# Side-chain replacements in a minibinder against CT_736

The target is UPF0098 protein CT_736 from Chlamydia trachomatis serovar D.

Target sequence: MQLTSQAFSYGRPIPKKYSCQGVGISPPLSFSDVPREAKSLVLIVEDPDVPPSVREDGLWIHWIVYNLSPVVSNLAEGAQIFAVQGLNTAGEIGYCPPCPPDAKHRYYFYAYALDVVLSDEEGVTKEQLLEAMDGHIIATAELMGTYEKD

Starting binder sequence: MTREEARAEIARKTEMAETITPETFEEAREILLAIAQEAEKVFSDKAAYRRFARQLRQLGEDKSLSPEDRKAQLRFIFRRIQHFAENGEDAQ

A model of the two together, with the target as the first chain:
Amino acid sequence: MQLTSQAFSYGRPIPKKYSCQGVGISPPLSFSDVPREAKSLVLIVEDPDVPPSVREDGLWIHWIVYNLSPVVSNLAEGAQIFAVQGLNTAGEIGYCPPCPPDAKHRYYFYAYALDVVLSDEEGVTKEQLLEAMDGHIIATAELMGTYEKD
Amino acid sequence: MTREEARAEIARKTEMAETITPETFEEAREILLAIAQEAEKVFSDKAAYRRFARQLRQLGEDKSLSPEDRKAQLRFIFRRIQHFAENGEDAQ
């Protein structure tokens, strides 16, 4: 399974459009080689470069999406999400654009293929989602982009 | 309508959902939208069924998905409705 974007390649800068210094919409994403037996997809976007003095785990969760169709191969930029969205670290549901205050940060986009459909309960945290996925992950993919404010 | 009757109505749509064509897409979408709206009246998790209904309306107006992806998404929204109605935690 692969996760890619038409807007940036792995390890390259995320365009300003998808950050707090631009429109702040979600970037375009493509899923490929999803296992046939997959029943749903999960997308988690996180920044691991948060200083531990700000957050003990060093993480900022930017986006949680679950119950995404395993056969829909593309999300356009700013797409309507035909799935369920969880809580980001700002305490909000949906996409939280990159907005690093101090330096260039890395933004990891993790895709998971599951052999189950999850509950459609809204507002799940990353921890709750990982618990629900335990034992059900049949493939993973990773995309990474960087962002630094002007 | 009872919760049991609502679950039975949802289950009766399985064949329709598996056989959606370009010609039947809009009719199927409207049927599922009506089901989500009726399910909201009966089940305790109003927010989930409102979200299903919203996404079914949005899917009808979406221009960004290919015809095959729109069909796949409609079918998957039905599977989410079916799963949630069968396994959701309504009041005991």
């Amino acid at each position: 399974m692969q996760l890619t974007s038409q807007a940036f390649s792995y390890g390259r800068p995320i365009p300003k459009k998808y950050s707090c210094q631009g429109v702040g919409i979600s970037p375009p994403l493509s899923f490929s080689d999803v296992p046939r037996e997959a029943k749903s997809l999960v997308l988690i976007v996180e920044d691991p470069d948060v200083p531990p003095s700000v957050r003990e785990d060093g993480l900022w969760i930017h986006w949680i999406v679950y119950n995404l169709s395993p056969v829909v191969s593309n999300l356009a930029e700013g797409a309507q999400i035909f799935a369920v969205q969880g809580l980001n670290t700002a305490g909000e549901i949906g996409y939280c654009p990159p907005c690093p205050p101090d330096a260039k940060h890395r933004y990891y986009f993790y895709a998971y293929a599951l052999d189950v459909v999850l509950s459609d309960e809204e507002g799940v945290t990353k921890e709750q989602l990982l618990e629900a996925m335990d034992g059900h992950i049949i493939a993973t993919a990773e995309l990474m982009g960087t962002y630094e404010k002007d | 309508m009872t919760r049991e009757e609502a679950r039975a109505e949802i289950a009766r749509k399985t064949e329709m959902a598996e056989t959606i064509t370009p010609e039947t897409f809009e009719e199927a979408r409207e049927i599922l939208l009506a089901i989500a709206q009726e399910a909201e009246k009966v089940f305790s998790d109003k927010a989930a069924y409102r979200r299903f209904a919203r996404q079914l309306r949005q899917l009808g107006e979406d221009k960004s998905l290919s015809p095959e992806d729109r069909k796949a998404q409609l079918r998957f929204i039905f599977r989410r409705i079916q799963h949630f109605a069968e396994n959701g935690e309504d009041a005991q």

All structures and binding effects here are predicted by computation, and none has been measured in a lab.

## Helices 3 and 4 and the loop between them

The first variant is Q58Y+L65S. In the starting binder, our baseline, Q58 hydrogen-bonds to target Q80, and both Q58 and L65 rest against target F82. The predicted outcome for engagement of the target is a loss. Y58 touches the same residues without the hydrogen bond, while S65 lets go of F82. Uncovering that aromatic ring is a plausible cost, though either replacement could be responsible.

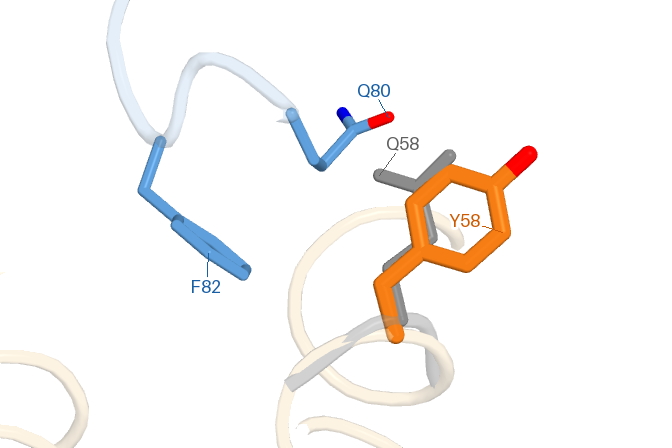
Q58Y beside target Q80 and F82, with the old side chain gray, the new one orange and target residues blue. Throughout, dashed lines are the polar contacts of just the one model drawn; the description keeps to bonds found in a majority of the models.

Next is Q55E+F76Q. Binder Q55 hydrogen-bonds to the backbone of target I81 and A83, while F76 lies across target K39, S40, N67 through P70, and V117. For this variant, the computed affinity declines. E55 loses those bonds, and Q76 finds backbone partners but covers less of the patch. The new polar contacts probably fail to repay the combined losses.

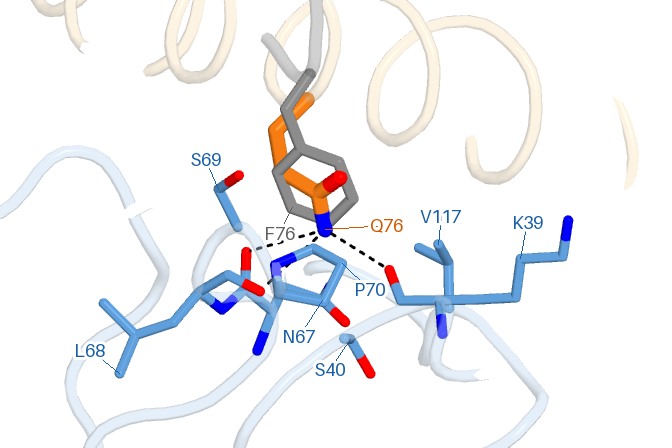
F76Q with target K39, S40, N67 through P70, and V117.

In A48V+Q73Y, the original alanine grazes target D120 and the glutamine meets target V72 and F82. The pair strengthens predicted binding and becomes the baseline. V48 settles against D120, and Y73 adds target S69 to the existing contacts. Both plausibly bury more surface, but I can't divide the credit.

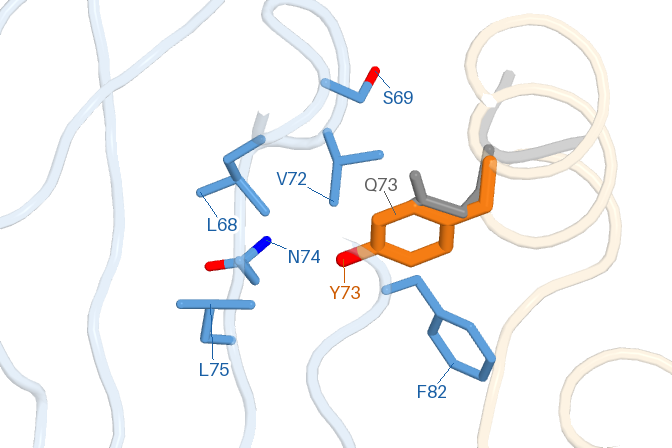
Q73Y among target residues including S69, V72 and F82.

D62N+K71V changes a loop aspartate that skims target Q80 and F82, plus a lysine with no lasting target contact. What happens to modelled binding is that it stays put, so the baseline stands. N62 hydrogen-bonds to Q80 while binder Q58 stops leaning on it, perhaps an even trade.

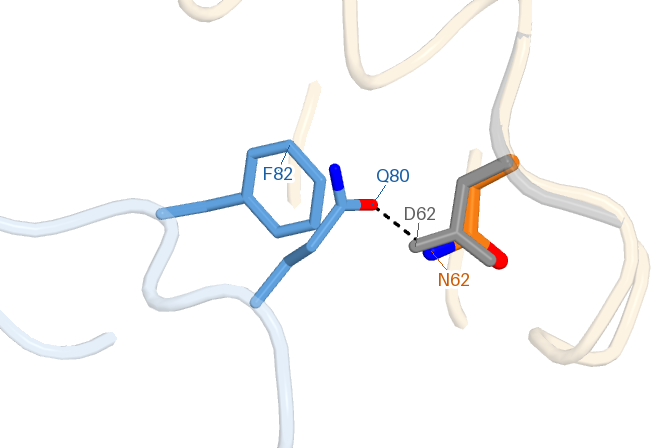
D62N near target Q80 and F82.

## The periphery and the target's V72 and D120 loops

L32F+E89P alters binder helix 2 and the tail, at positions that make no regular contact with the target. If I had to sum up the prediction in a word, it'd be better, and both replacements carry forward. Neither new residue engages the target, so contacts don't explain the gain. An effect on the binder's own fold or charge is possible.

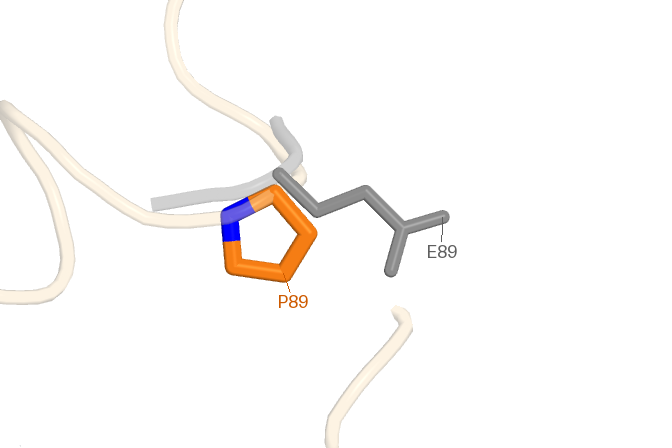
E89P, with no target residue near enough to draw.

E27S+Y73N replaces a glutamate outside the interface and the tyrosine lying on target S69, V72 and F82. Relative to the baseline, the predicted interaction is neither stronger nor weaker, and the pair is set aside. N73 retains only F82, which suggests that the tyrosine's wider reach is dispensable.

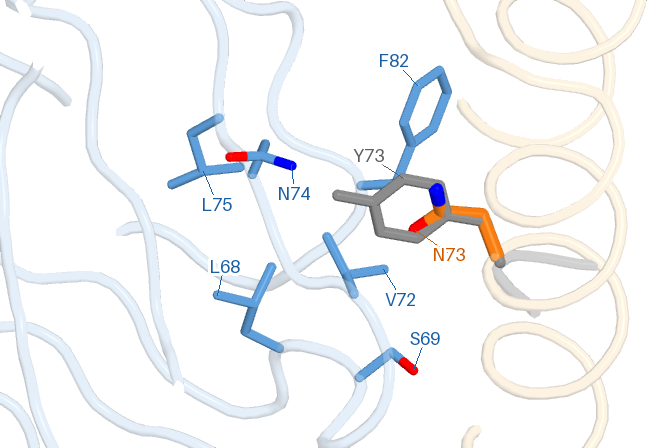
Y73N with target S69, V72, F82 and their neighbors.

V48R+L59M changes the valine against target D120 and the leucine against target F82. The computed outcome is a large loss of binding. R48 forms a salt bridge with target E121 and M59 still meets F82, but binder R51 loses target V84 and its salt bridge to target E122. Either a second arginine near R51 or a longer side chain at 59 might disturb the fit of helix 3.

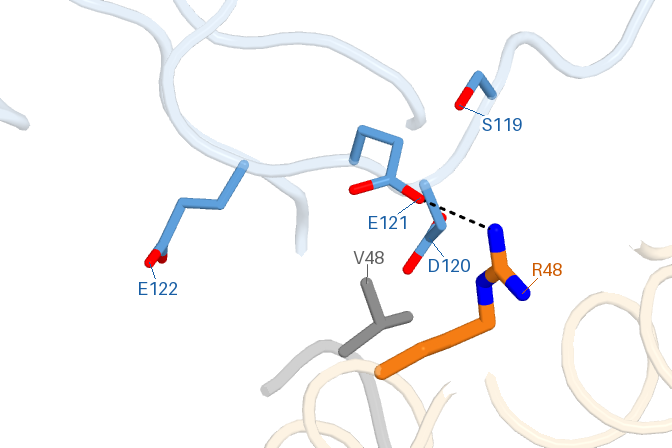
V48R beside target S119, D120, E121 and E122.

L59V+A72L pairs that same leucine with an alanine just within reach of target S69, V71 and V72. For this variant, predicted affinity holds steady and the baseline stays. V59 keeps its contact with target F82, and L72 rests on V71 and V72. A smaller hydrophobic residue at 59 seems acceptable, unless the added contact at 72 masks a cost.

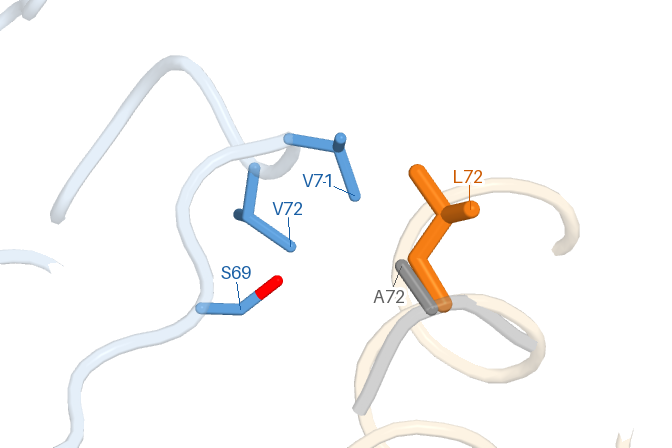
A72L facing target S69, V71 and V72.

In L59F+F84K, the outgoing residues touch target F82 and D120, respectively. The pair greatly weakens modelled binding. F59 remains on F82, K84 forms a salt bridge with target E121, and binder R51 again loses target V84 and E122. As with V48R+L59M, a new positive charge comes with a bigger residue at 59, so crowding and rearranged charge pairs are both suspects.

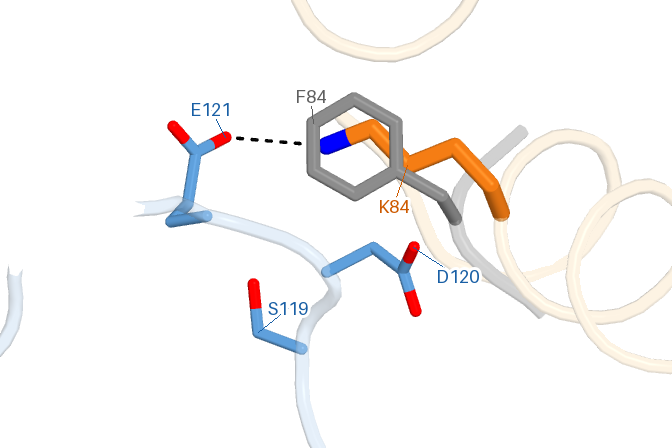
F84K beside target S119, D120 and E121.

## The target's Q80 to A83 loop and its surroundings

A47K+Q58I replaces an alanine at the fringe of target E122 and a glutamine that, in this baseline, simply leans on target Q80 and F82. Predicted binding stays put, and neither replacement is kept. K47 hardly reaches E122, while I58 preserves the glutamine's contacts, so position 58 apparently need not be polar.

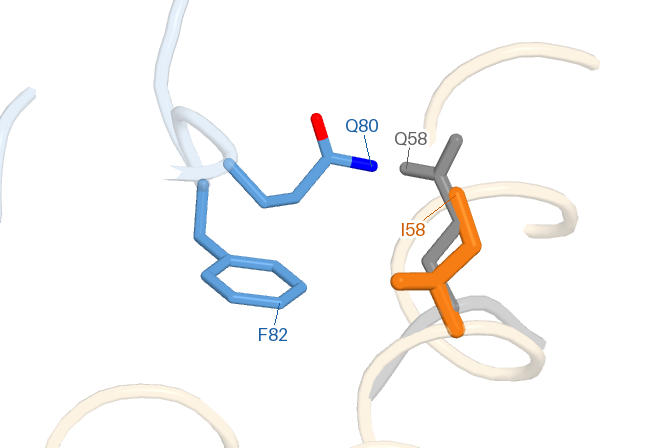
Q58I against target Q80 and F82.

F52N+Q55A changes the ring that sits on target D120 and the amide that bonds to the backbone of target I81 and A83. My summary of this prediction is far worse. The binder can no longer be placed reliably on the target, so there are no new contacts to interpret. Losing aromatic bulk and backbone bonds together may leave helix 3 poorly anchored.

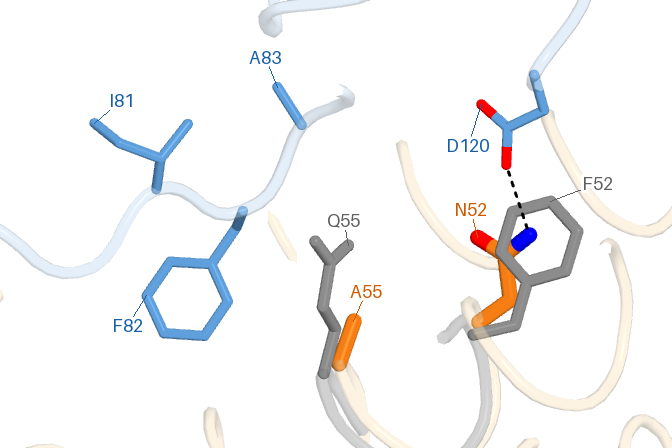
Q55A and F52N with target I81, F82, A83 and D120.

Y73D+F84Q replaces the tyrosine on target S69, V72 and F82 and the phenylalanine on target D120. Relative to the baseline, which stays, the computed interaction is about equally strong. D73 holds only F82, while Q84 hydrogen-bonds to the D120 backbone, possibly compensating. Binder R51 loses target V84 and E122 here too, so those losses alone are unlikely to explain the earlier large drops.

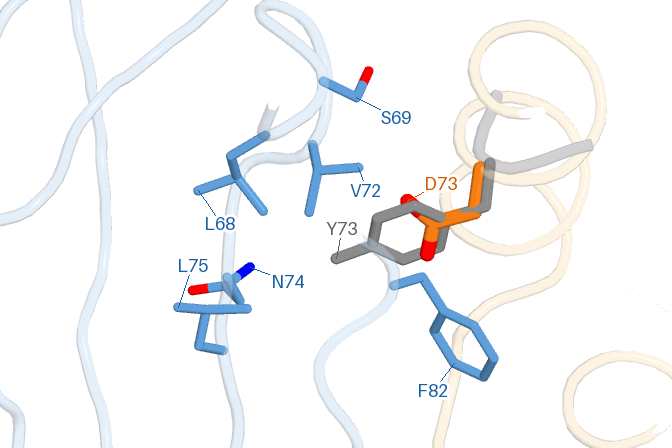
Y73D near target residues including S69, V72 and F82.

Q55L+R80M involves the glutamine bonded to target I81 and A83 and an arginine that bonds to the target F82 backbone and pairs with target D120. The predicted outcome for engagement is a large loss. L55 touches F82 and M80 touches target N67 and V117, but those polar links vanish, as does binder R51's bond to the D120 backbone. The hydrophobic side chains probably leave polar target groups covered but unpartnered.

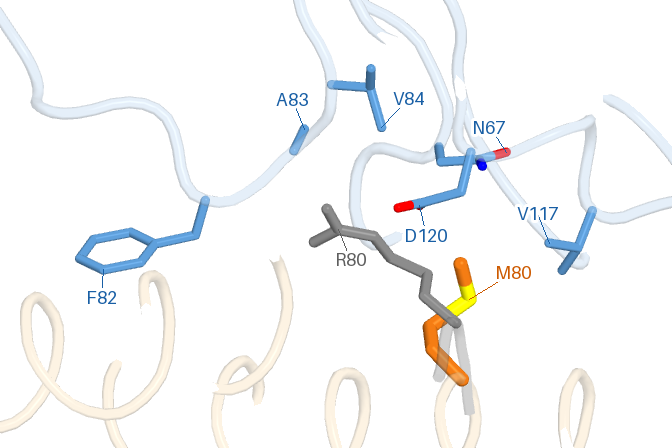
R80M among target N67, F82, A83, V84, V117 and D120.

Q55F+D69M changes the same glutamine along with an aspartate resting on target V72. For this variant, the expected affinity declines sharply. F55 lies on target F82 and A83 without hydrogen bonds, M69 only brushes target V72 and N74, and binder L65 comes off F82. The cost could arise at either position.

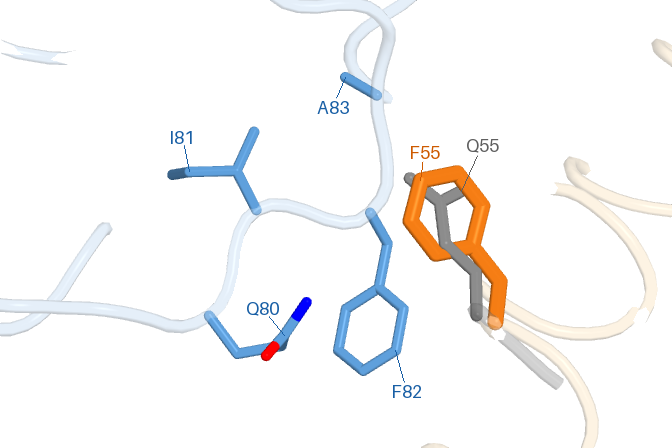
Q55F beside target Q80, I81, F82 and A83.

Q55F+Q58V instead combines that replacement with one at the glutamine touching target Q80 and F82. It leaves predicted binding essentially unchanged and is not adopted. F55 makes the same contacts as before, and V58 keeps Q80 and F82. A ring can apparently stand in for the backbone bonds in some settings. That casts suspicion on D69M in the previous variant, although V58 could be compensating here.

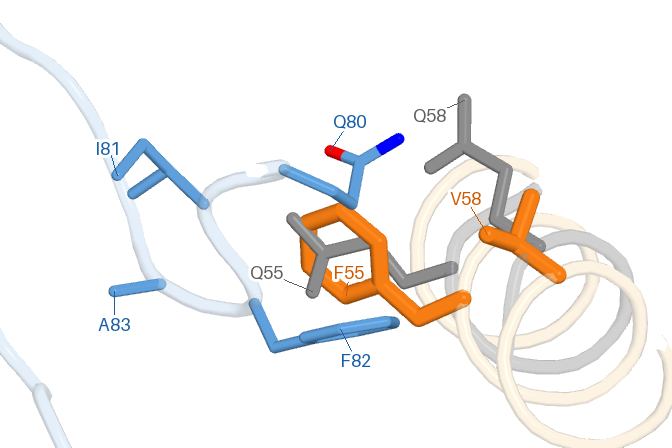
Q55F and Q58V with target Q80 through A83.

## Along helix 4 and across to helix 3

F76H+F84N replaces the ring spanning the target patch around L68 and the ring on target D120. Modelled binding stays about where it is, as does the baseline. H76 touches target S40, L68 and S69 and bonds to the backbone of target N67 and L68, while N84 scarcely reaches D120. Histidine may suit position 76 because it offers hydrogen bonds while remaining a flat ring.

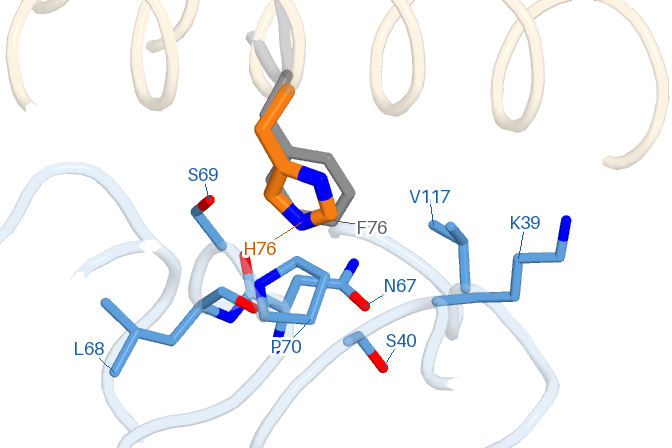
F76H with target K39, S40, N67 through P70, and V117.

In Q58L+F84Q, the glutamine starts against target Q80 and F82 and the phenylalanine against target D120. In a word, the prediction is better, though only slightly, and this becomes the baseline. L58 keeps those neighbors, Q84 adds a hydrogen bond to the D120 backbone, and binder H83 gains one to the target L118 backbone. Extra backbone bonding and a more hydrophobic cover for F82 may both help.

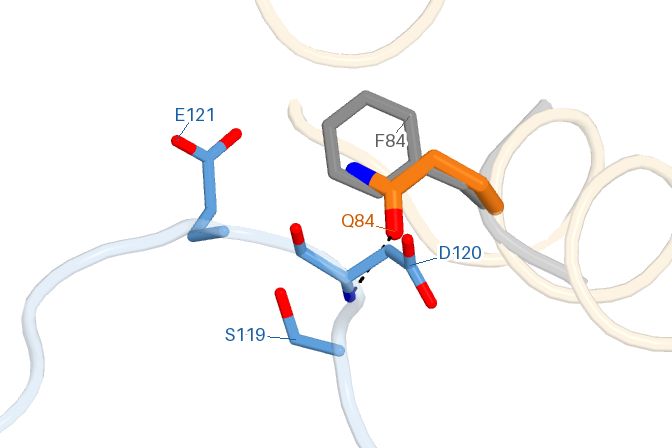
F84Q next to target S119, D120 and E121.

R54N+Y73M changes an arginine with no consistent target partner and the tyrosine on target S69, V72 and F82. Relative to the baseline, the predicted interaction is neither stronger nor weaker, so nothing carries forward. M73 reaches the same residues, another hint that this position doesn't require a ring.

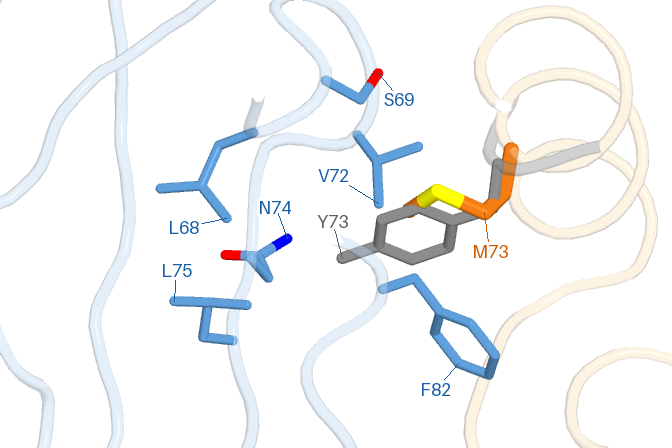
Y73M with target S69, V72, F82 and nearby residues.

Q55Y+Q84Y replaces glutamines that bond to the target backbone, one at I81 and A83 and the other at D120. The computed outcome for binding is a loss. Y55 keeps its bonds, but Y84 merely touches D120, binder R51 loses its salt bridge there, and binder L65 leaves target F82. Since phenylalanine is tolerated at each position in other designs, I suspect these longer rings together shift the fit.

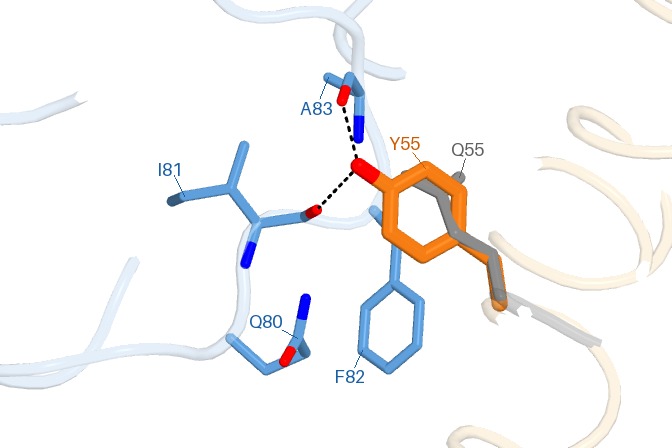
Q55Y alongside target Q80, I81, F82 and A83.

## The interface as a whole

The best design is the baseline reached with Q58L+F84Q. It carries L32F+A48V+Q58L+Q73Y+F84Q+E89P and is predicted to bind far better than the start, with a confidently modelled interface.

Final binder sequence: MTREEARAEIARKTEMAETITPETFEEAREIFLAIAQEAEKVFSDKAVYRRFARQLRLLGEDKSLSPEDRKAYLRFIFRRIQHQAENGPDAQ

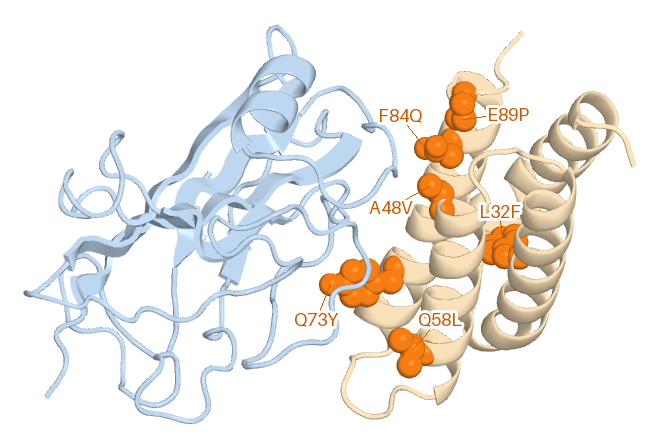
The final complex, with the target pale blue, the binder pale orange and side chains that differ from the start as orange spheres.

The predictions favor a binder that surrounds target F82 with moderately sized hydrophobic side chains, here L58, L59 and L65, and lays a ring at 76, phenylalanine or histidine, on the target patch around L68. They also favor hydrogen bonds to exposed target backbone from binder Q55, R80, H83 and Q84. Target D120 is the polar hub, paired with binder R51 and R80 and flanked by binder V48 and F52. Binder position 73 accepts quite varied chemistry.

Because the replacements come in pairs, the cautions apply to combinations. The predictions disfavor variants that pull binder L65 off target F82, enlarge residue 59 while adding positive charge at 48 or 84, or strip the hydrogen bonds at 55 while also replacing binder F52, D69, F76 or R80. They favor preserving the network around target F82 and D120 over reaching for a new salt bridge to target E121.